# Substitutions in a minibinder against mercuric resistance operon regulatory protein

The target was the mercuric resistance operon regulatory protein from Pseudomonadota.

Target sequence: MSIPRTTSNPRTADLTIAGLARAGGVGVETIRYYQRRGLLPVPARAGAIRRYGPEEVRRLRFIRSAQGAGFTLEEIAELLALDAGEDRARARELARSRIDALEARIAELSAARDALVRLARACGASEAGPCPIIAAFEPE

Starting binder sequence: NERERRKLRRVLRSTQRSLKQDIRHFKNDYEGLPAADWGPDGERLLDRIRQGKAIIRLLKFELRQ

A model of the two together, with the target as the first chain:
């Protein structure tokens, strides 16, 4: 899967910041937040108004998609910089870290499922005393 | 059995570390965004944080038995 690149024609920088926000499905404050974090550029003005084009739309969508895969904004900034610099070793390292995190999450969810199975069996096997399912979640 | 209890203790520690990381991730990346723009990914991270807390309670309860 390719990271979005600016190989397409960049000639139509005709969106306002509100237009960019609509194209990316976010509010204007989110665009400004990504600009403050160094993920989106702040373009030069054309008069009083800054203009945005397809490159900025693709970049915004890339940021949102990578957040969906669990990358932090710092990691996304690295991915964007590596794409420009072709350092695949670092990109592979970041992906490995996300894979390891997903594996840990699977183990956590599996242990929770197994614990609930045991509690449900205990609740069904005895009517004496409080329900273990409820007891597990009561405050200390 | 003791083998299963060691496995549960390892997962408990892992879950505690993951929870700390998830909270830090949310604070660093989402707290500065309007809540309307957290999107499904920010909502999923919040759900993950809530779920991590619940898993920790459950595993601690199991280990006290």
């Amino acid at each position: 899967m390719s990271i979005p690149r600016t190989t397409s024609n960049p000639r139509t920088a005709d969106l306002t910041i509100a237009g960019l926000a609509r194209a990316g499905g976010v509010g204007v404050e989110t665009i400004r937040y990504y600009q403050r974090r160094g993920l989106l550029p702040v373009p030069a003005r054309a008069g009083a108004i800054r203009r945005y084009g397809p490159e900025e739309v693709r970049r915004l969508r890339f940021i949102r998609s990578a957040q969906g895969a669990g990358f932090t904004l710092e990691e996304i900034a690295e991915l964007l910089a590596l794409d420009a610099g072709e350092d695949r070793a670092r990109a592979r390292e970041l992906a490995r870290s996300r894979i390891d995190a997903l594996e840990a999450r699977i183990a956590e969810l599996s242990a929770a499922r197994d614990a609930l199975v045991r509690l449900a069996r205990a609740c069904g096997a005895s009517e004496a005393g409080p329900c273990p399912i409820i007891a597990a979640f009561e405050p200390e | 059995n003791e083998r299963e209890r060691r496995k549960l203790r390892r997962v408990l520690r892992s879950t505690q570390r993951s929870l700390k990381q998830d909270i830090r991730h949310f604070k660093n990346d989402y707290e500065g965004l309007p809540a309307a723009d957290w999107g499904p990914d920010g909502e999923r991270l919040l759900d993950r944080i809530r779920q991590g807390k619940a898993i920790i309670r459950l595993l601690k309860f199991e280990l006290r038995q």

All structures were computed models, and all binding outcomes were predictions drawn from them, not measurements.

## p.Leu59Phe

Once p.Leu59Phe was introduced, the design became a tighter binder in the prediction. In the binder's second helix, Leu59 had rested against target Ala111, whereas Phe59 covered both Ala111 and Ala112. Those small side chains probably left room for a broad hydrophobic ring. This mutant became the baseline.

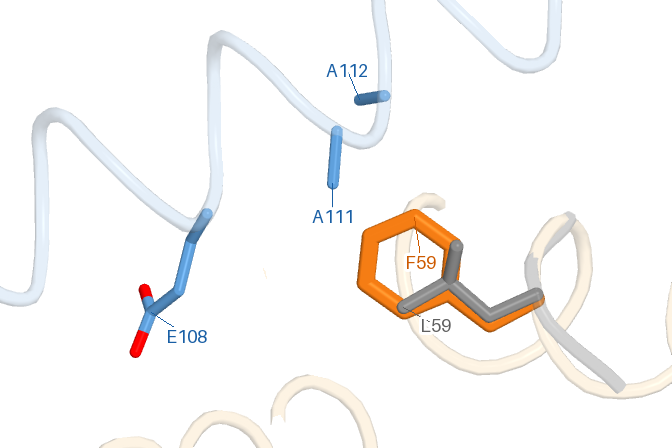
Close-up of p.Leu59Phe, with the old side chain in gray, the new one in orange, and target Glu108, Ala111 and Ala112 in blue. Only one of the repeated predictions is pictured each time, with dashes for its possible hydrogen bonds; some don't hold up in repeat predictions, and the text doesn't count them.

## p.Gly32Pro + p.Phe61Tyr

p.Gly32Pro + p.Phe61Tyr: a better predicted binder. In the binder's loop, Gly32 had only grazed target Arg36, while Pro32 lay against target Tyr33. In the second helix, Tyr61 kept the old ring's contacts with target Leu119, Ala135 and Ala136.

The loop also gained packing against target Val26, Glu29 and Thr30, although the binder lost contacts with target Gln67 and a backbone hydrogen bond to target Tyr33. Proline may have stiffened the loop, but this mutant could not separate the substitutions. Both were carried forward.

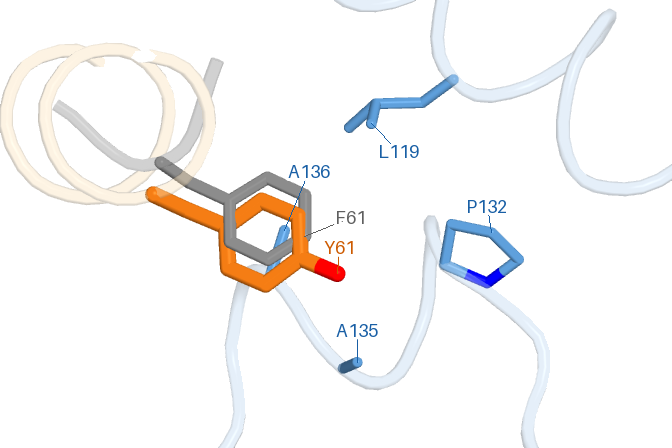
The p.Phe61Tyr site with target Leu119, Pro132, Ala135 and Ala136.

## p.His25Gln

When introduced into the first helix, p.His25Gln had essentially no effect on predicted binding. Glutamine lay against target Thr72 as histidine had, suggesting that this contact needed no ring. Binder Arg57 lost its hydrogen bond to the backbone of target Phe137 without evident cost. The baseline kept His25.

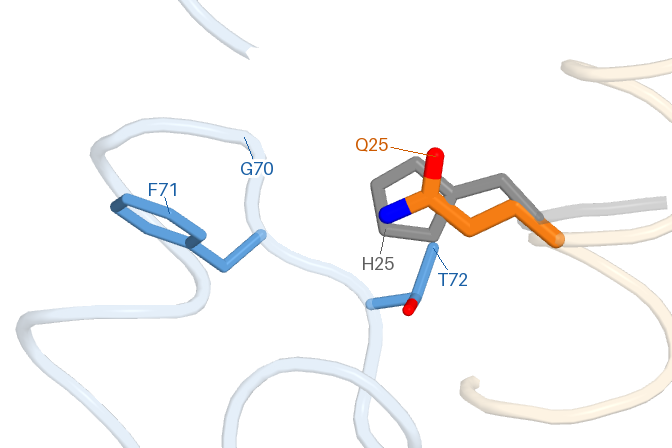
The p.His25Gln site with target Gly70, Phe71 and Thr72.

## p.Leu33Ala + p.Tyr61Ser

For p.Leu33Ala + p.Tyr61Ser, the predicted call was greatly reduced binding. In the binder's loop, Ala33 still touched target Tyr33 but no longer reached Thr30. Binder Ser61 retained target Ala136 and lost Leu119 and Ala135. Binder Asp29 regained its backbone hydrogen bond to target Tyr33, but the lost hydrophobic packing probably mattered more. Neither substitution could be blamed individually, and neither was kept.

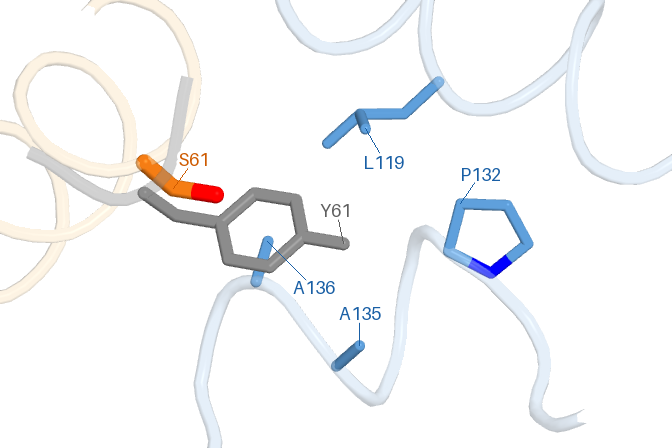
The p.Tyr61Ser site with target Leu119, Pro132, Ala135 and Ala136.

## p.Leu33Phe

Assessed against the target, the p.Leu33Phe mutant was predicted to bind less strongly than the baseline. The new ring touched target Tyr33 but gave up leucine's contact with target Thr30, and binder Pro34 came away from target Glu29. The bulkier side chain may have unseated the loop. Leucine stayed.

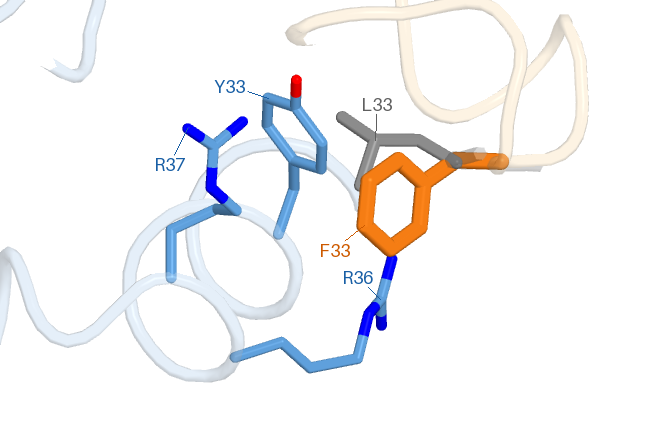
The p.Leu33Phe site with target Tyr33, Arg36 and Arg37, the old binder superimposed on the new pose.

## p.Leu33Phe + p.Ala54Ile

Once p.Leu33Phe + p.Ala54Ile was introduced, modelled binding became far weaker. This time binder Phe33 reached both target Thr30 and Tyr33, though binder Pro34 again lost target Glu29. In the second helix, Ile54 pressed against target Phe137, which alanine had only brushed.

The larger drop than with p.Leu33Phe alone suggested that isoleucine added a cost in this pairing, but the contacts did not explain it. Both substitutions were dropped.

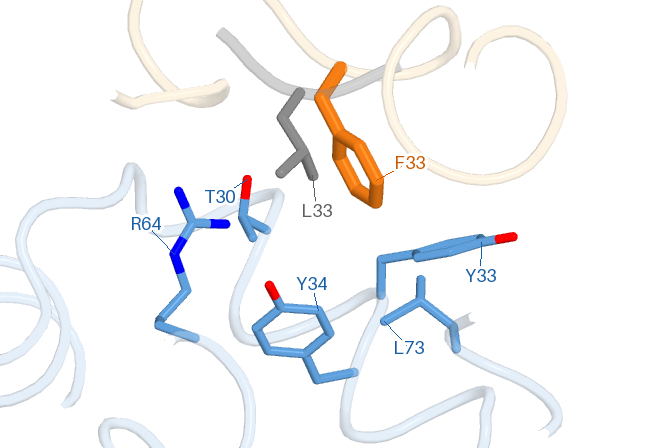
The p.Leu33Phe site with target Thr30, Tyr33, Tyr34, Arg64 and Leu73.

## p.His25Tyr

p.His25Tyr: a worse binder in the prediction. Tyrosine maintained the packing against target Thr72, but binder Asp41 lost its hydrogen bond to the backbone of target Gly68. Since glutamine had been tolerated here, the larger ring may have been too bulky for the site. The baseline was unchanged.

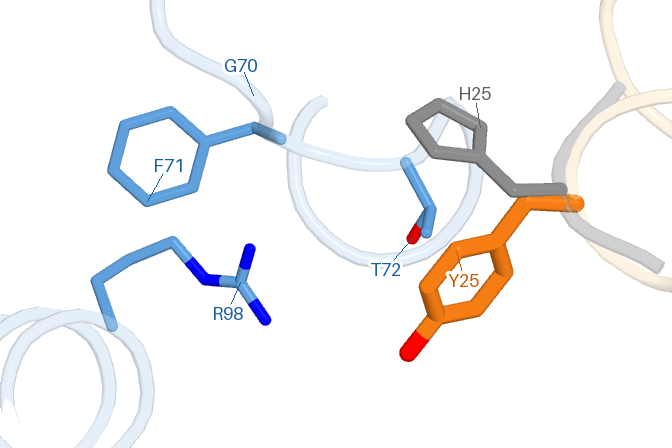
The p.His25Tyr site with target Gly70, Phe71, Thr72 and Arg98.

## p.Asp29Glu

When introduced into the first helix, p.Asp29Glu severely impaired predicted binding. Like aspartate, glutamate formed a salt bridge with target Arg37, lay against target Leu73 and hydrogen-bonded to its backbone. It also touched target Thr72, which binder His25 no longer did. The extra methylene may have strained a closely spaced polar site, although the contacts changed little for so large a drop. Aspartate was retained.

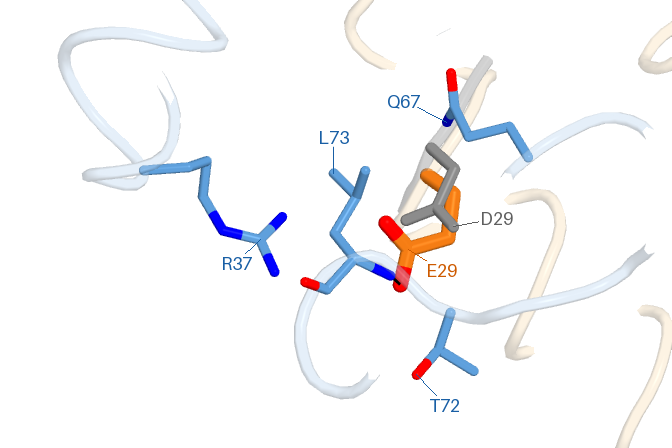
The p.Asp29Glu site with target Arg37, Gln67, Thr72 and Leu73.

## p.Arg48Gln

The predicted call on p.Arg48Gln was enhanced binding. In the binder's second helix, Arg48 had lain against target Arg105, bringing positive charges close together. Neutral glutamine preserved the packing, so the gain probably came from relieving that repulsion. The substitution joined the baseline.

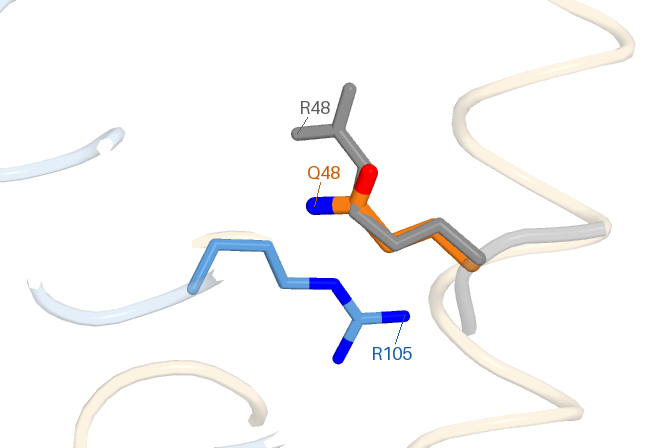
The p.Arg48Gln site with target Arg105.

## p.Pro32Ala

The p.Pro32Ala mutant was computed to bind the target less strongly than the baseline. Alanine scarcely reached target Tyr33, against which the proline ring had rested. Lost packing, a more flexible loop or both could have accounted for the result, which supported a contribution from proline in the earlier paired substitution. Proline stayed.

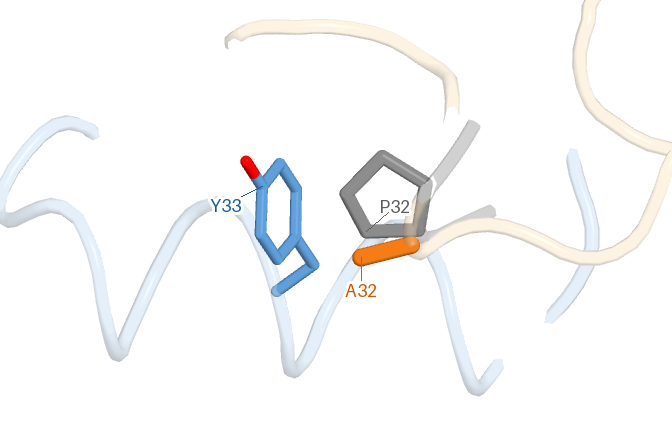
The p.Pro32Ala site with target Tyr33.

## p.Asp37Asn

Once p.Asp37Asn was introduced, the design became a tighter predicted binder. In the binder's loop, Asp37 had touched target Val26 and Thr30, with hydrogen bonds to Thr30 and the Gly27 backbone, and a backbone hydrogen bond to target Arg64. Asn37 exchanged all of these for a hydrogen bond to target Glu29.

Elsewhere, binder Asp29 recovered its backbone hydrogen bond to target Tyr33, and binder Tyr30 its hydrogen bond to target Gln67. Binder Leu33 and Asp41 lost packing against target Thr30 and Gly68, respectively. A neutral amide able to donate a hydrogen bond plausibly suited the nearby glutamate better than another acid. This mutant became the baseline.

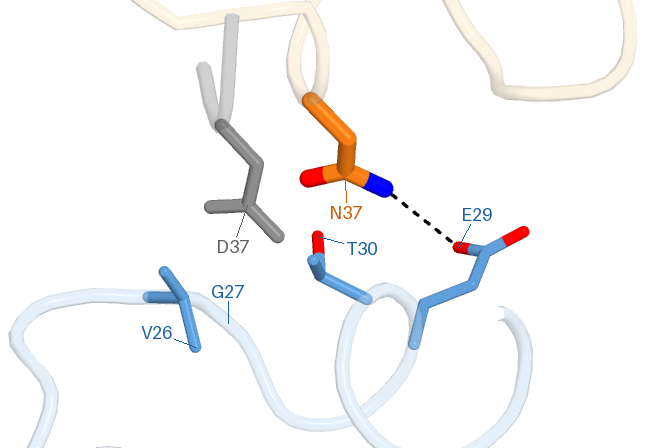
The p.Asp37Asn site with target Val26, Gly27, Glu29 and Thr30.

## p.Tyr30Glu

p.Tyr30Glu: a far worse binder by prediction. This first-helix position still hydrogen-bonded to target Gln67, and binder Asp41 gained a salt bridge with target Arg64, so the contacts did not account for the drop. Losing the aromatic ring or adding a charge may have been costly. Tyrosine was retained.

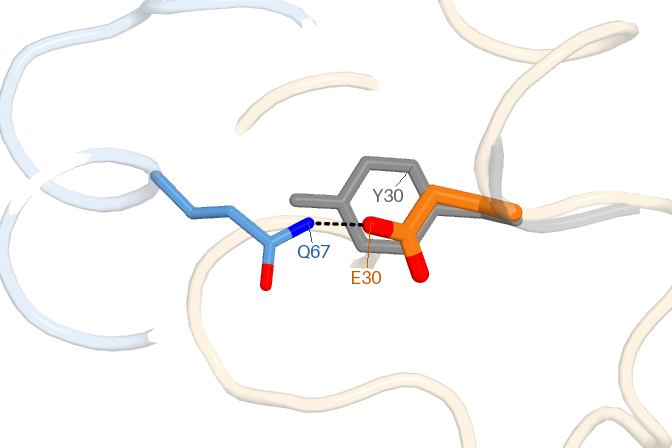
The p.Tyr30Glu site with target Gln67.

## p.Arg57Asn

When introduced into the second helix, p.Arg57Asn left predicted binding about the same. Arginine had hydrogen-bonded to the backbone of target Phe137 and Glu138, whereas asparagine made no lasting contact. Those bonds, near the end of the target chain, apparently contributed little. The baseline kept Arg57.

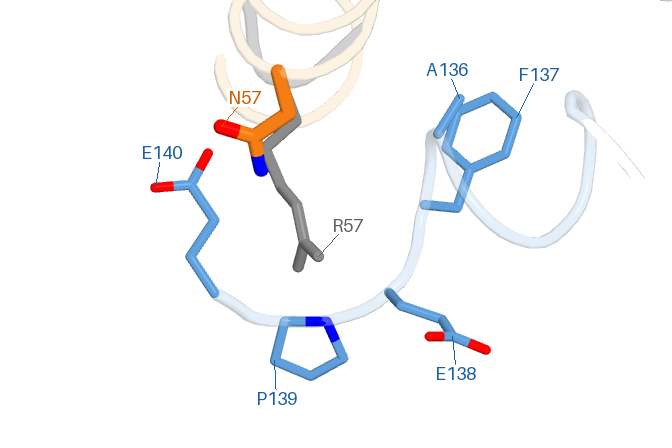
The p.Arg57Asn site with target Ala136 through Glu140.

## p.Ile55Met

For p.Ile55Met, the predicted call was no appreciable change in binding. In the binder's second helix, Ile55 had touched target Ala112, and methionine extended to Glu108 and Leu109 as well. The cost of ordering a more flexible side chain may have offset the wider contact. The substitution was not adopted.

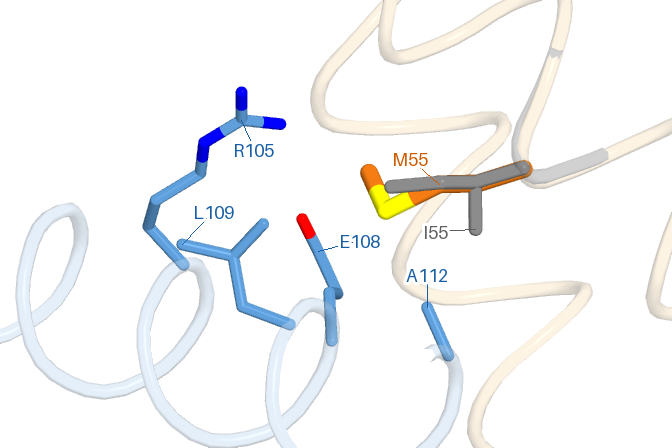
The p.Ile55Met site with target Arg105, Glu108, Leu109 and Ala112.

## p.Arg57Gln

On assessment, the p.Arg57Gln mutant was predicted to bind about as strongly as the baseline. Glutamine kept the hydrogen bonds to the backbone of target Phe137 and Glu138, bonded to that of Ala136 too, and lay against Phe137. Thus neither adding nor removing contacts here had moved the prediction. Arginine stayed.

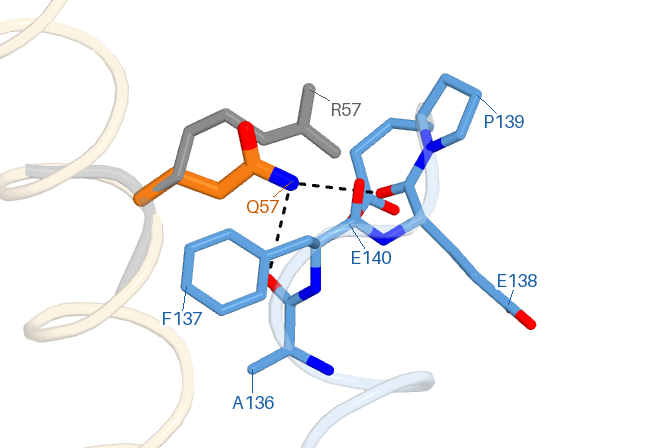
The p.Arg57Gln site with target Ala136 through Glu140.

## p.Asp29Val

Once p.Asp29Val was introduced, the design became a much weaker binder in the model. Valine made no stable target contact, forfeiting the salt bridge with target Arg37 and the interactions with target Tyr33 and Leu73. Farther along the first helix, binder Val11 left target Ala111, and binder Ser14 and Ser18 lost their hydrogen bonds to target Glu108. This suggested that aspartate helped anchor the whole helix, and it was retained.

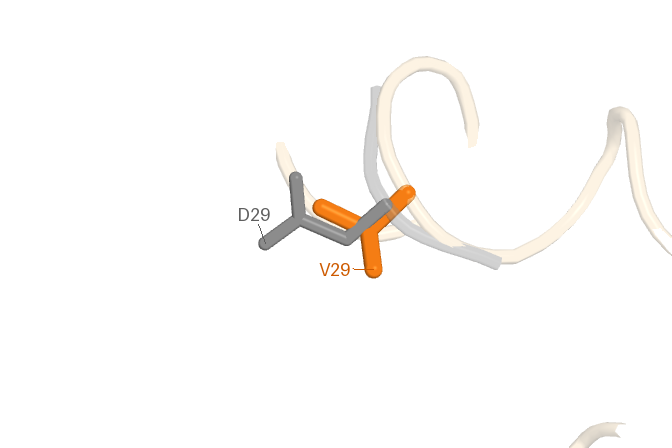
The p.Asp29Val site, with the old binder superimposed on the new pose and no target residue near enough to draw.

## p.Asp41Leu

p.Asp41Leu: no real change in predicted binding. In the second helix, leucine kept aspartate's packing against target Gln67 and replaced its hydrogen bond to the target Gly68 backbone with packing. Binder Arg57 also lost its bond to the backbone of target Glu138. The gains and losses apparently balanced, and the baseline kept Asp41.

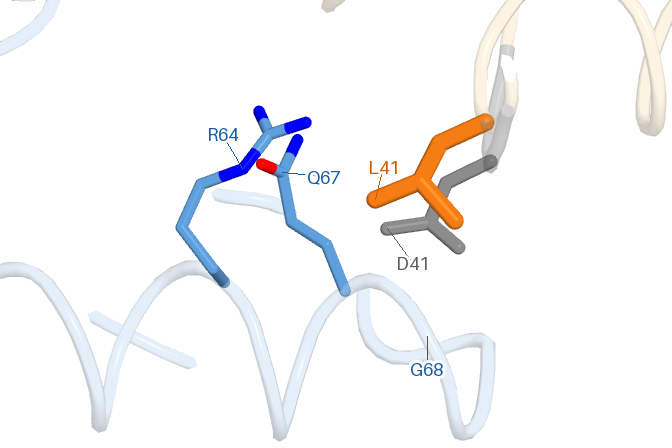
The p.Asp41Leu site with target Arg64, Gln67 and Gly68.

## Final design

The best design carried p.Gly32Pro + p.Asp37Asn + p.Arg48Gln + p.Leu59Phe + p.Phe61Tyr. It was predicted to bind far better than the starting binder, and its interface was modelled with confidence.

Final binder sequence: NERERRKLRRVLRSTQRSLKQDIRHFKNDYEPLPAANWGPDGERLLDQIRQGKAIIRLFKYELRQ

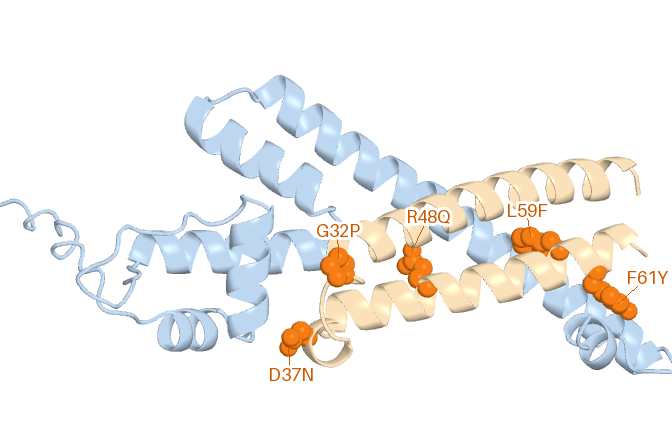
The whole final complex, with the target in pale blue, the binder in pale orange and the side chains that differ from the start as orange spheres.

## What the predictions favored

In the binder's first helix, the predictions favored a short acid, Asp29, facing target Arg37 and Leu73, and tyrosine over glutamate at position 30. In the loop, they favored Pro32 and Leu33 against target Tyr33, and a neutral amide at position 37 beside target Glu29.

In the second helix, they favored neutral Gln48 near target Arg105 and aromatic Phe59 over target Ala111 and Ala112. A ring at binder position 61 covered target Leu119, Ala135 and Ala136, although its contribution was never isolated. Binder Leu58 in the neighboring hydrophobic patch, Glu62 paired with target Arg118, and the serines bonded to target Glu108 also formed part of the interface but were never varied.

The substitutions tried at binder positions 41, 55 and 57 made little predicted difference, even when they added contacts. The changes to avoid were lengthening or removing the acid at binder position 29, placing glutamate at 30, losing the proline at 32, adding larger rings at 25 or 33, shrinking 33 and 61 together, enlarging 33 and 54 together, and setting a positive charge beside target Arg105.